Researcher: The target is a tetratricopeptide repeat protein from Kiloniella.

Target sequence: MKPFFASLLIFIAQIFCSPLQAADLDKGKTALIRGDYPAALTELTPLAEQGNATAQYYLGVMYKEGQGVAPDDALSHQWLTKSAVNGEAQAQMMLGMMYHFGSGVEENMDTARKWYQLAADQGLEEAQTVLVIIAE

Starting minibinder sequence: MSGEPRRGETREEQRERLIREIKEDNGLLPYLRAERIEAGDEGNPSKASQLSDDIEKHIERIVRKFEYLKKVL

This is the structural model for those sequences.
């Protein structure tokens, strides 16, 4: 009874919040495109902390590139990993590249292939093609 | 623009350039895909089709540069 009730309440809350989260996400992405990094952080950080995989991906990119924050490869990797675990194919592709090239982590081709495969399984064309190239 | 070596460029400089360019092309894909979805939701199939072409061209550039990286290594 209680687990079912709690699950229903969480589900209802997620439904009612979805349109608002989508609007805030769009504002964060637009701010990134315009180079307004303080505005991007304002919109993206709360969403990422709430588990939004796309917002987590963009924060990971911001920390890697030093966009509005001091560059931080460790924090970038942490945000990108959360995003990839939450199913964001672009984060899975980016982690694949990080382990492939040794960017901010020690190079590890087995780990890179695993992340590329997850992105490819979601239909990400660039990951599908990279897997073919590295298999040769 | 291409993955080919540039005049005066060392192999290390070429590798770093190719990696940077792959990251740039890859970084644009999420924005283009989101815009394509939005165009489809707005009932604009012409814009959605143009965005699909743009996405394909960025992917082709990524793939070509990965192929060059494999050759440089």
């Amino acid at each position: 009874m209680k687990p079912f009730f709690a699950s229903l309440l969480i589900f209802i809350a997620q439904i009612f919040c979805s349109p608002l989260q989508a609007a805030d996400l769009d504002k964060g992405k637009t701010a990134l495109i315009r180079g307004d990094y303080p505005a991007a952080l304002t919109e993206l950080t709360p969403l990422a902390e709430q588990g939004n995989a796309t917002a987590q991906y963009y924060l990971g990119v911001m920390y890697k590139e030093g966009q509005g924050v001091a560059p931080d490869d460790a924090l970038s990797h942490q945000w990108l990993t959360k995003s990839a675990v939450n199913g964001e194919a672009q984060a899975q592709m980016m982690l694949g590249m990080m382990y492939h090239f040794g960017s901010g982590v020690e190079e590890n081709m087995d780990t890179a292939r695993k992340w590329y495969q997850l992105a490819a399984d979601q239909g990400l064309e660039e990951a599908q093609t990279v897997l073919v190239i590295i298999a040769e | 623009m291409s993955g080919e070596p540039r005049r005066g460029e060392t192999r290390e400089e070429q590798r770093e350039r190719l990696i940077r360019e792959i990251k740039e092309d890859n970084g644009l894909l999420p924005y283009l895909r989101a815009e394509r979805i939005e165009a489809g939701d707005e009932g604009n199939p012409s814009k959605a089709s143009q965005l699909s072409d743009d996405i394909e061209k960025h992917i082709e550039r990524i793939v070509r540069k990965f192929e060059y990286l494999k050759k440089v290594l």

Modeller: Every structure and binding outcome discussed here is computed rather than measured.

Researcher: What happens on changing the binder's glutamate 67 to arginine?

Modeller: Predicted affinity rises, and this mutant becomes the incumbent. Both side chains rest against target Ile133 from binder helix 2, but arginine also forms a salt bridge with target Glu136, which binder Lys70 gives up. Binder Val63 gains contact with Ile133 too. A positive charge probably suits this acidic neighbour better than a negative one.

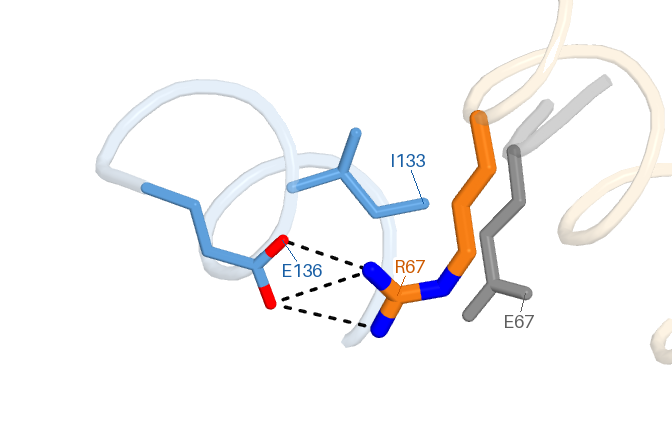
Glutamate 67 to arginine, with the old side chain gray, the new one orange, and target Ile133 and Glu136 blue. Each close-up shows one of several predicted models, with close polar atoms joined by dashes; the text counts only contacts that most of the models share.

Researcher: What about arginine 15 to lysine, arginine 67 to aspartate and leucine 69 to alanine together?

Modeller: That mutant comes out far behind in the prediction, with no reliable placement on the target. In the incumbent, Arg67 pairs with target Glu136, while Leu69 lies against target Phe101 and Arg15 only grazes it. Aspartate could repel Glu136 and alanine would cover less of the ring, but their effects cannot be separated.

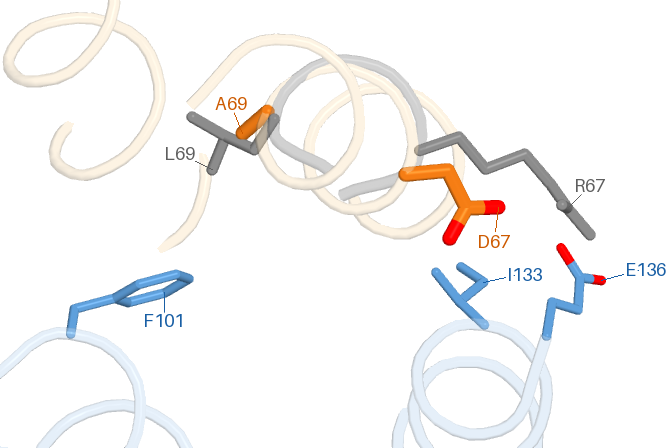
Arginine 67 to aspartate and leucine 69 to alanine, overlaid on the incumbent's pose beside target Phe101, Ile133 and Glu136.

Researcher: And isoleucine 19 to tryptophan, in helix 1?

Modeller: It is predicted to be strongly deleterious. Binder Ile19 sits against target Phe101, and with tryptophan the complex has no dependable arrangement. The large indole ring may simply need more room than this site offers.

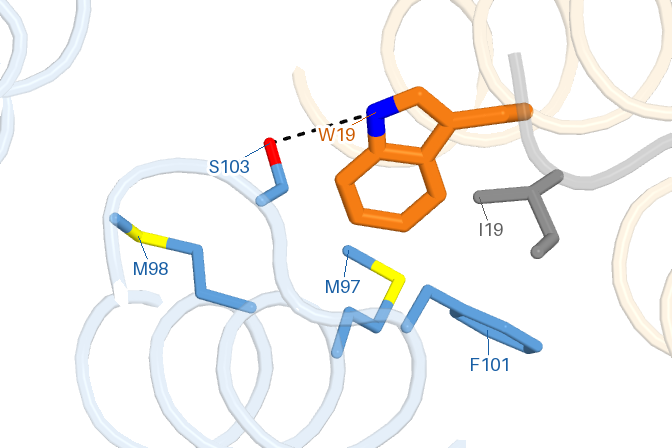
Isoleucine 19 to tryptophan, near target Met97, Met98, Phe101 and Ser103.

Researcher: How does asparagine 26 to phenylalanine fare?

Modeller: The modelled interaction gets much weaker. Asn26, on binder helix 1, lies against target Met97. An aromatic ring is often a good partner for methionine, yet this mutant finds no convincing binding position. Its bulk may be hard to accommodate with the surrounding binder residues unchanged.

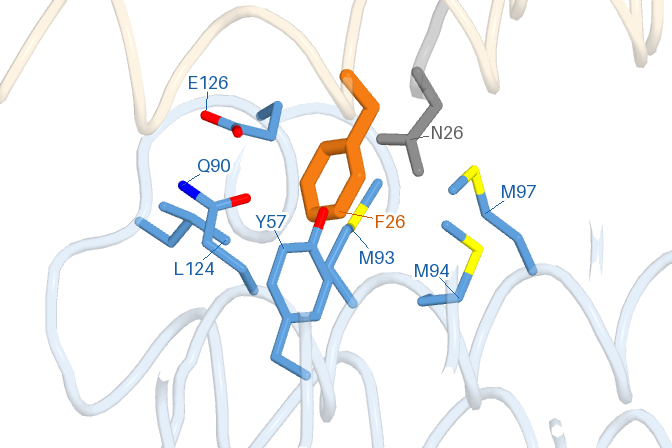
Asparagine 26 to phenylalanine, among target residues including Gln90, Met93 and Met97.

Researcher: Suppose asparagine 26 to phenylalanine comes with leucine 29 to asparagine and proline 30 to phenylalanine?

Modeller: Predicted affinity falls below the incumbent's, though less steeply. Phe26 keeps the contact with target Met97 and adds Gln90, Met93, Leu124 and Glu126. Asn29 hydrogen bonds to target Glu126, where leucine packs in the incumbent. Phe30 retains proline's partners, target Tyr57 and Gln90, and adds Thr54 and Tyr58. Binder Arg15 also gains a hydrogen bond to the backbone of target Phe101. These gains don't explain the decline: touching more of the target need not mean fitting it better.

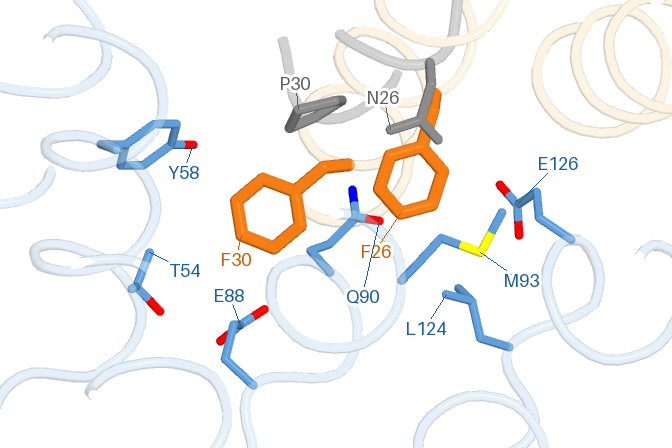
Asparagine 26 and proline 30 each to phenylalanine, with target residues including Thr54, Tyr58, Gln90 and Met93.

Researcher: In helix 2, what does phenylalanine 66 to isoleucine do?

Modeller: It is expected to hurt badly. The binder's ring nestles among target Met97, His100, Phe101 and Val130. Isoleucine loses those partners and meets only target Ile133, against which binder Lys70 now also rests. A shorter, branched side chain apparently cannot span this largely hydrophobic patch.

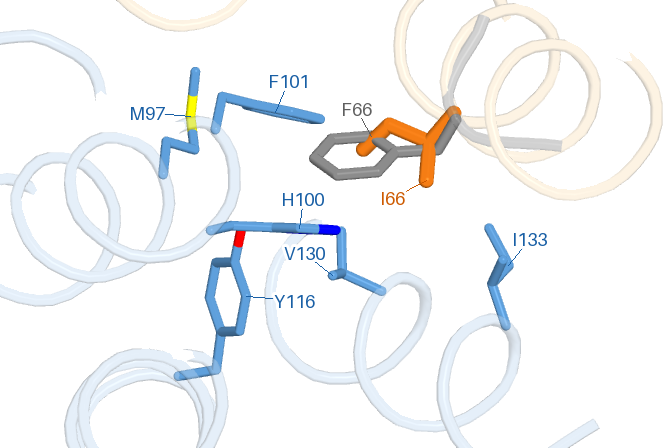
Phenylalanine 66 to isoleucine, with target Met97, His100, Phe101, Val130 and Ile133.

Researcher: Take tyrosine 31 to valine, valine 63 to leucine and phenylalanine 66 to methionine as a set.

Modeller: The set falls far behind in the prediction, and its position on the target is uncertain. In the incumbent, Tyr31 touches target Leu32, Val63 meets target Thr129 and Ile133, and Phe66 fills its patch. Removing an aromatic ring from each helix is a plausible cause, though no single replacement can be blamed.

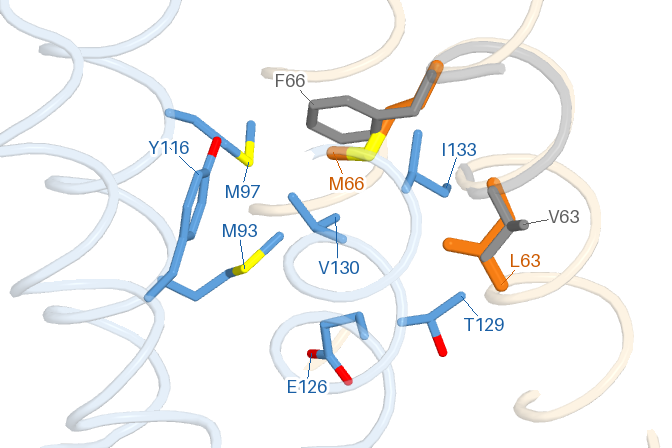
Phenylalanine 66 to methionine and valine 63 to leucine, overlaid on the incumbent's pose near target Met97, Thr129, Val130 and Ile133.

Researcher: What about asparagine 26 to tyrosine?

Modeller: Predicted affinity drops sharply. Asparagine's contact with target Met97 gives way to a complex too uncertain to interpret. Phenylalanine alone behaves the same way, which suggests that ring size matters more here than the hydroxyl.

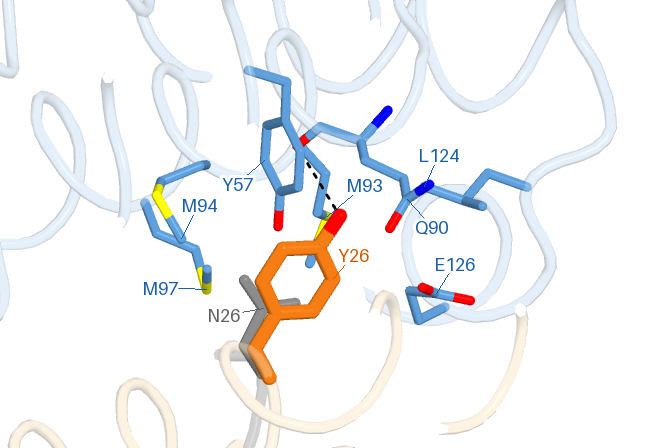
Asparagine 26 to tyrosine, among target residues including Gln90, Met93 and Met97.

Researcher: And isoleucine 59 to glutamate?

Modeller: This replacement is predicted to be highly deleterious. Ile59, on binder helix 2, leans on target Glu125, whereas the mutant has no settled position. With target Glu126 also nearby, the likely problem is a negative charge brought up to an acidic surface, perhaps along with lost packing.

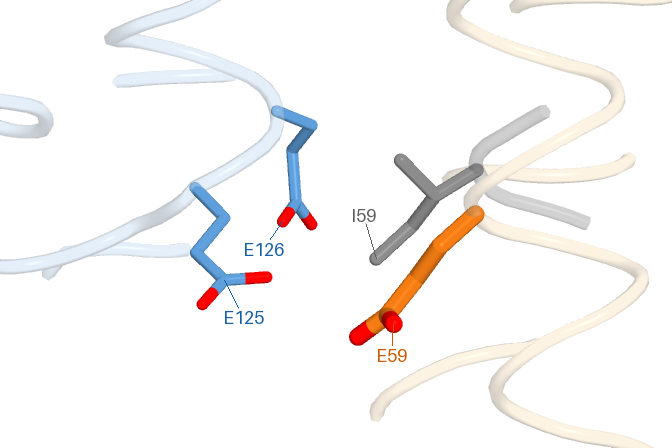
Isoleucine 59 to glutamate, beside target Glu125 and Glu126.

Researcher: How about arginine 33 to histidine, in helix 1?

Modeller: The modelled interaction weakens greatly. Binder Arg33 makes a salt bridge with target Glu126, and no trustworthy complex emerges with histidine. Being shorter and mostly uncharged at neutral pH, histidine probably cannot maintain that pairing.

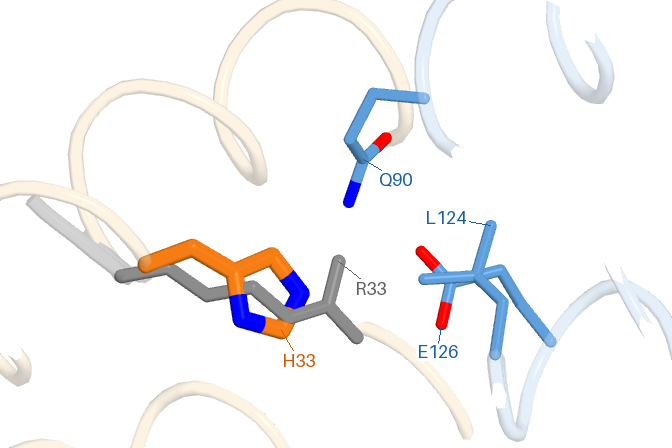
Arginine 33 to histidine, near target Gln90, Leu124 and Glu126.

Researcher: What comes of arginine 7 to glutamate, arginine 15 to lysine and isoleucine 19 to glutamine?

Modeller: This mutant comes out ahead in the prediction, so all three join Arg67 in the incumbent. Position 7, in a binder loop, has no lasting target contact before or after, and Lys15 loses arginine's faint touch on target Phe101. Gln19 lies against Phe101 as isoleucine does, and binder Ile22 and Lys23 now reach that ring too. Helix 1 may settle more closely around it, but the credit belongs to the group.

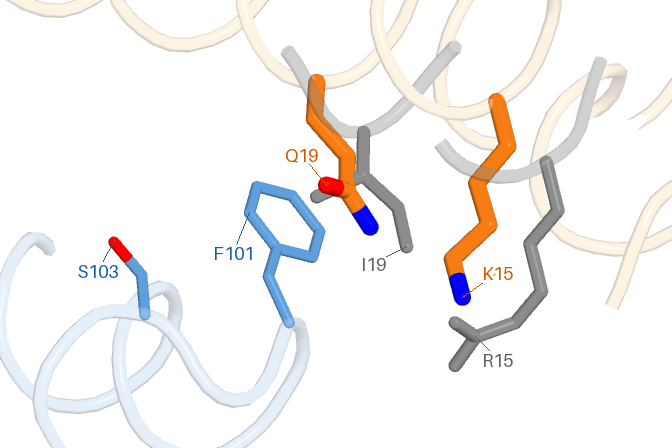
Isoleucine 19 to glutamine and arginine 15 to lysine, with target Phe101 and Ser103.

Researcher: Consider asparagine 26 to leucine, arginine 33 to phenylalanine and isoleucine 59 to arginine.

Modeller: Together they are expected to hurt severely, and the binder cannot be placed with any certainty. The original residues contact target Met97, Glu126 and Glu125, respectively. Arginine might seem suited to Glu125, but phenylalanine cannot form the salt bridge with Glu126. That loss may dominate, although this mutant doesn't isolate it.

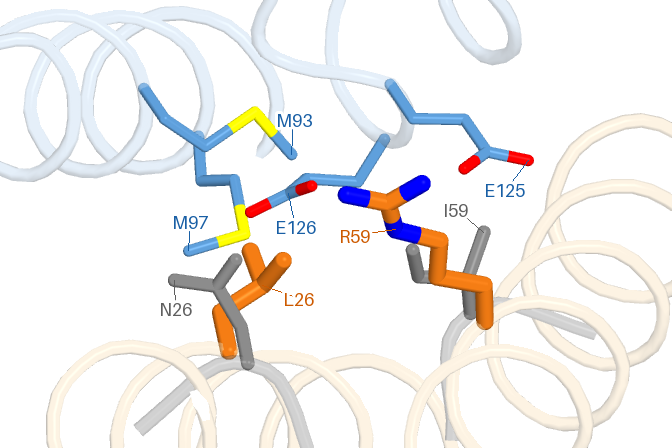
Asparagine 26 to leucine and isoleucine 59 to arginine, overlaid on the incumbent's pose near target Met93, Met97, Glu125 and Glu126.

Researcher: What does phenylalanine 66 to valine give?

Modeller: A large fall in predicted affinity, with no well-defined complex. Valine is smaller still than isoleucine and presumably leaves a gap among target Met97, His100, Phe101 and Val130. Hydrophobicity alone seems insufficient at this position.

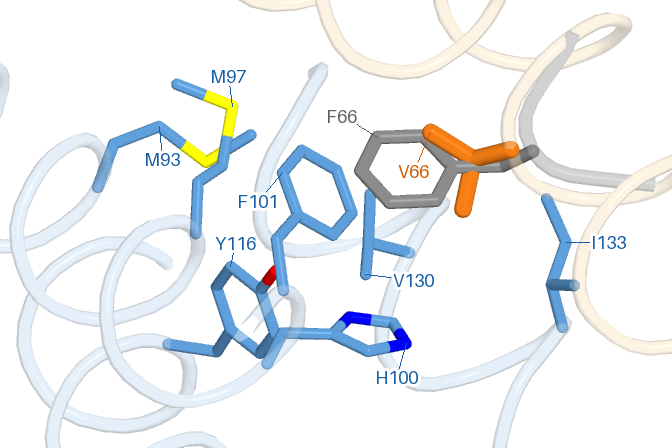
Phenylalanine 66 to valine, overlaid on the incumbent's pose near target Met97, His100, Phe101 and Val130.

Researcher: And valine 63 to glutamate, in helix 2?

Modeller: It is predicted to be beneficial and enters the incumbent. Glutamate rests against target Thr129 and Ile133 just as valine does, so the contacts don't explain the gain. Possibly its methylene groups preserve the packing while its charge interacts favorably with binder Arg67, one helical turn away.

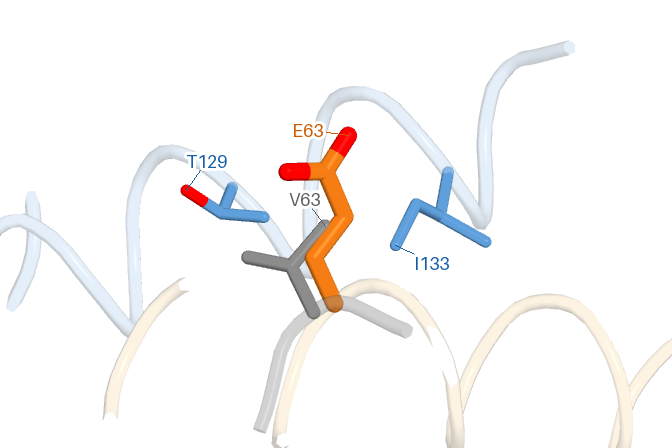
Valine 63 to glutamate, beside target Thr129 and Ile133.

Researcher: How does proline 30 to leucine compare?

Modeller: The modelled interaction gets weaker. Leucine keeps proline's contacts with target Tyr57 and Gln90 and adds Tyr58, but binder Tyr31 loses its own contact with Tyr58. The larger side chain may displace its neighbour on helix 1, offsetting what it adds.

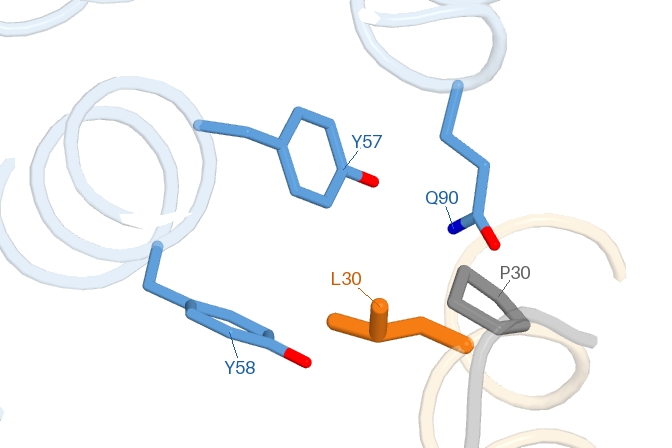
Proline 30 to leucine, with target Tyr57, Tyr58 and Gln90.

Researcher: What about arginine 33 to valine?

Modeller: It comes out far behind in the prediction. The salt bridge with target Glu126 disappears and the binder adopts a different pose, with Val33 against target Val85 and Leu118. Every mutant lacking Arg33 fares much worse, which suggests that this charge pair helps position the binder.

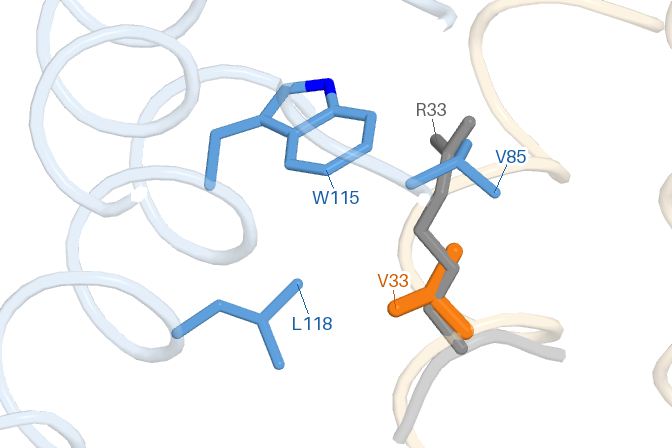
Arginine 33 to valine, with the old binder overlaid on the new pose near target Val85, Trp115 and Leu118.

Researcher: Which design is best overall?

Modeller: The one combining arginine 7 to glutamate, arginine 15 to lysine, isoleucine 19 to glutamine, valine 63 to glutamate and glutamate 67 to arginine. It is far ahead of the start in the prediction, and its interface is modelled with confidence.

Final sequence: MSGEPREGETREEQKERLQREIKEDNGLLPYLRAERIEAGDEGNPSKASQLSDDIEKHIERIERKFRYLKKVL

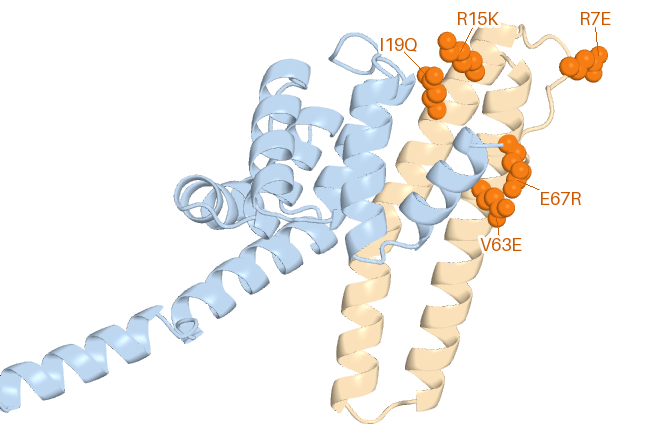
The whole final complex, with the target pale blue, the binder pale orange and side chains that differ from the start as orange spheres.

Researcher: So what does this target want from a binder?

Modeller: The predictions favor an aromatic anchor at binder position 66, where phenylalanine meets target His100, Phe101, Val130 and Ile133 in the final design. Binder Gln19, Ile22, Lys23 and Leu69 gather around that same Phe101. They also favor arginines at 33 and 67, paired with target Glu126 and Glu136, while binder Lys70 hydrogen bonds to the target backbone at Ile133 and Glu136.

Compact residues are preferred at binder positions 26 and 30: asparagine against target Met97, and proline against target Tyr57 and Gln90, leaving binder Tyr31 to meet target Ile33 and Tyr58. Binder Leu29 and Ile59 supply nonpolar packing against target Glu126 and Glu125, and glutamate suits position 63.

The predictions argue against shrinking Phe66, removing Arg33, placing an acid at 59, or adding bulk such as tryptophan at 19, an aromatic ring at 26 or leucine at 30.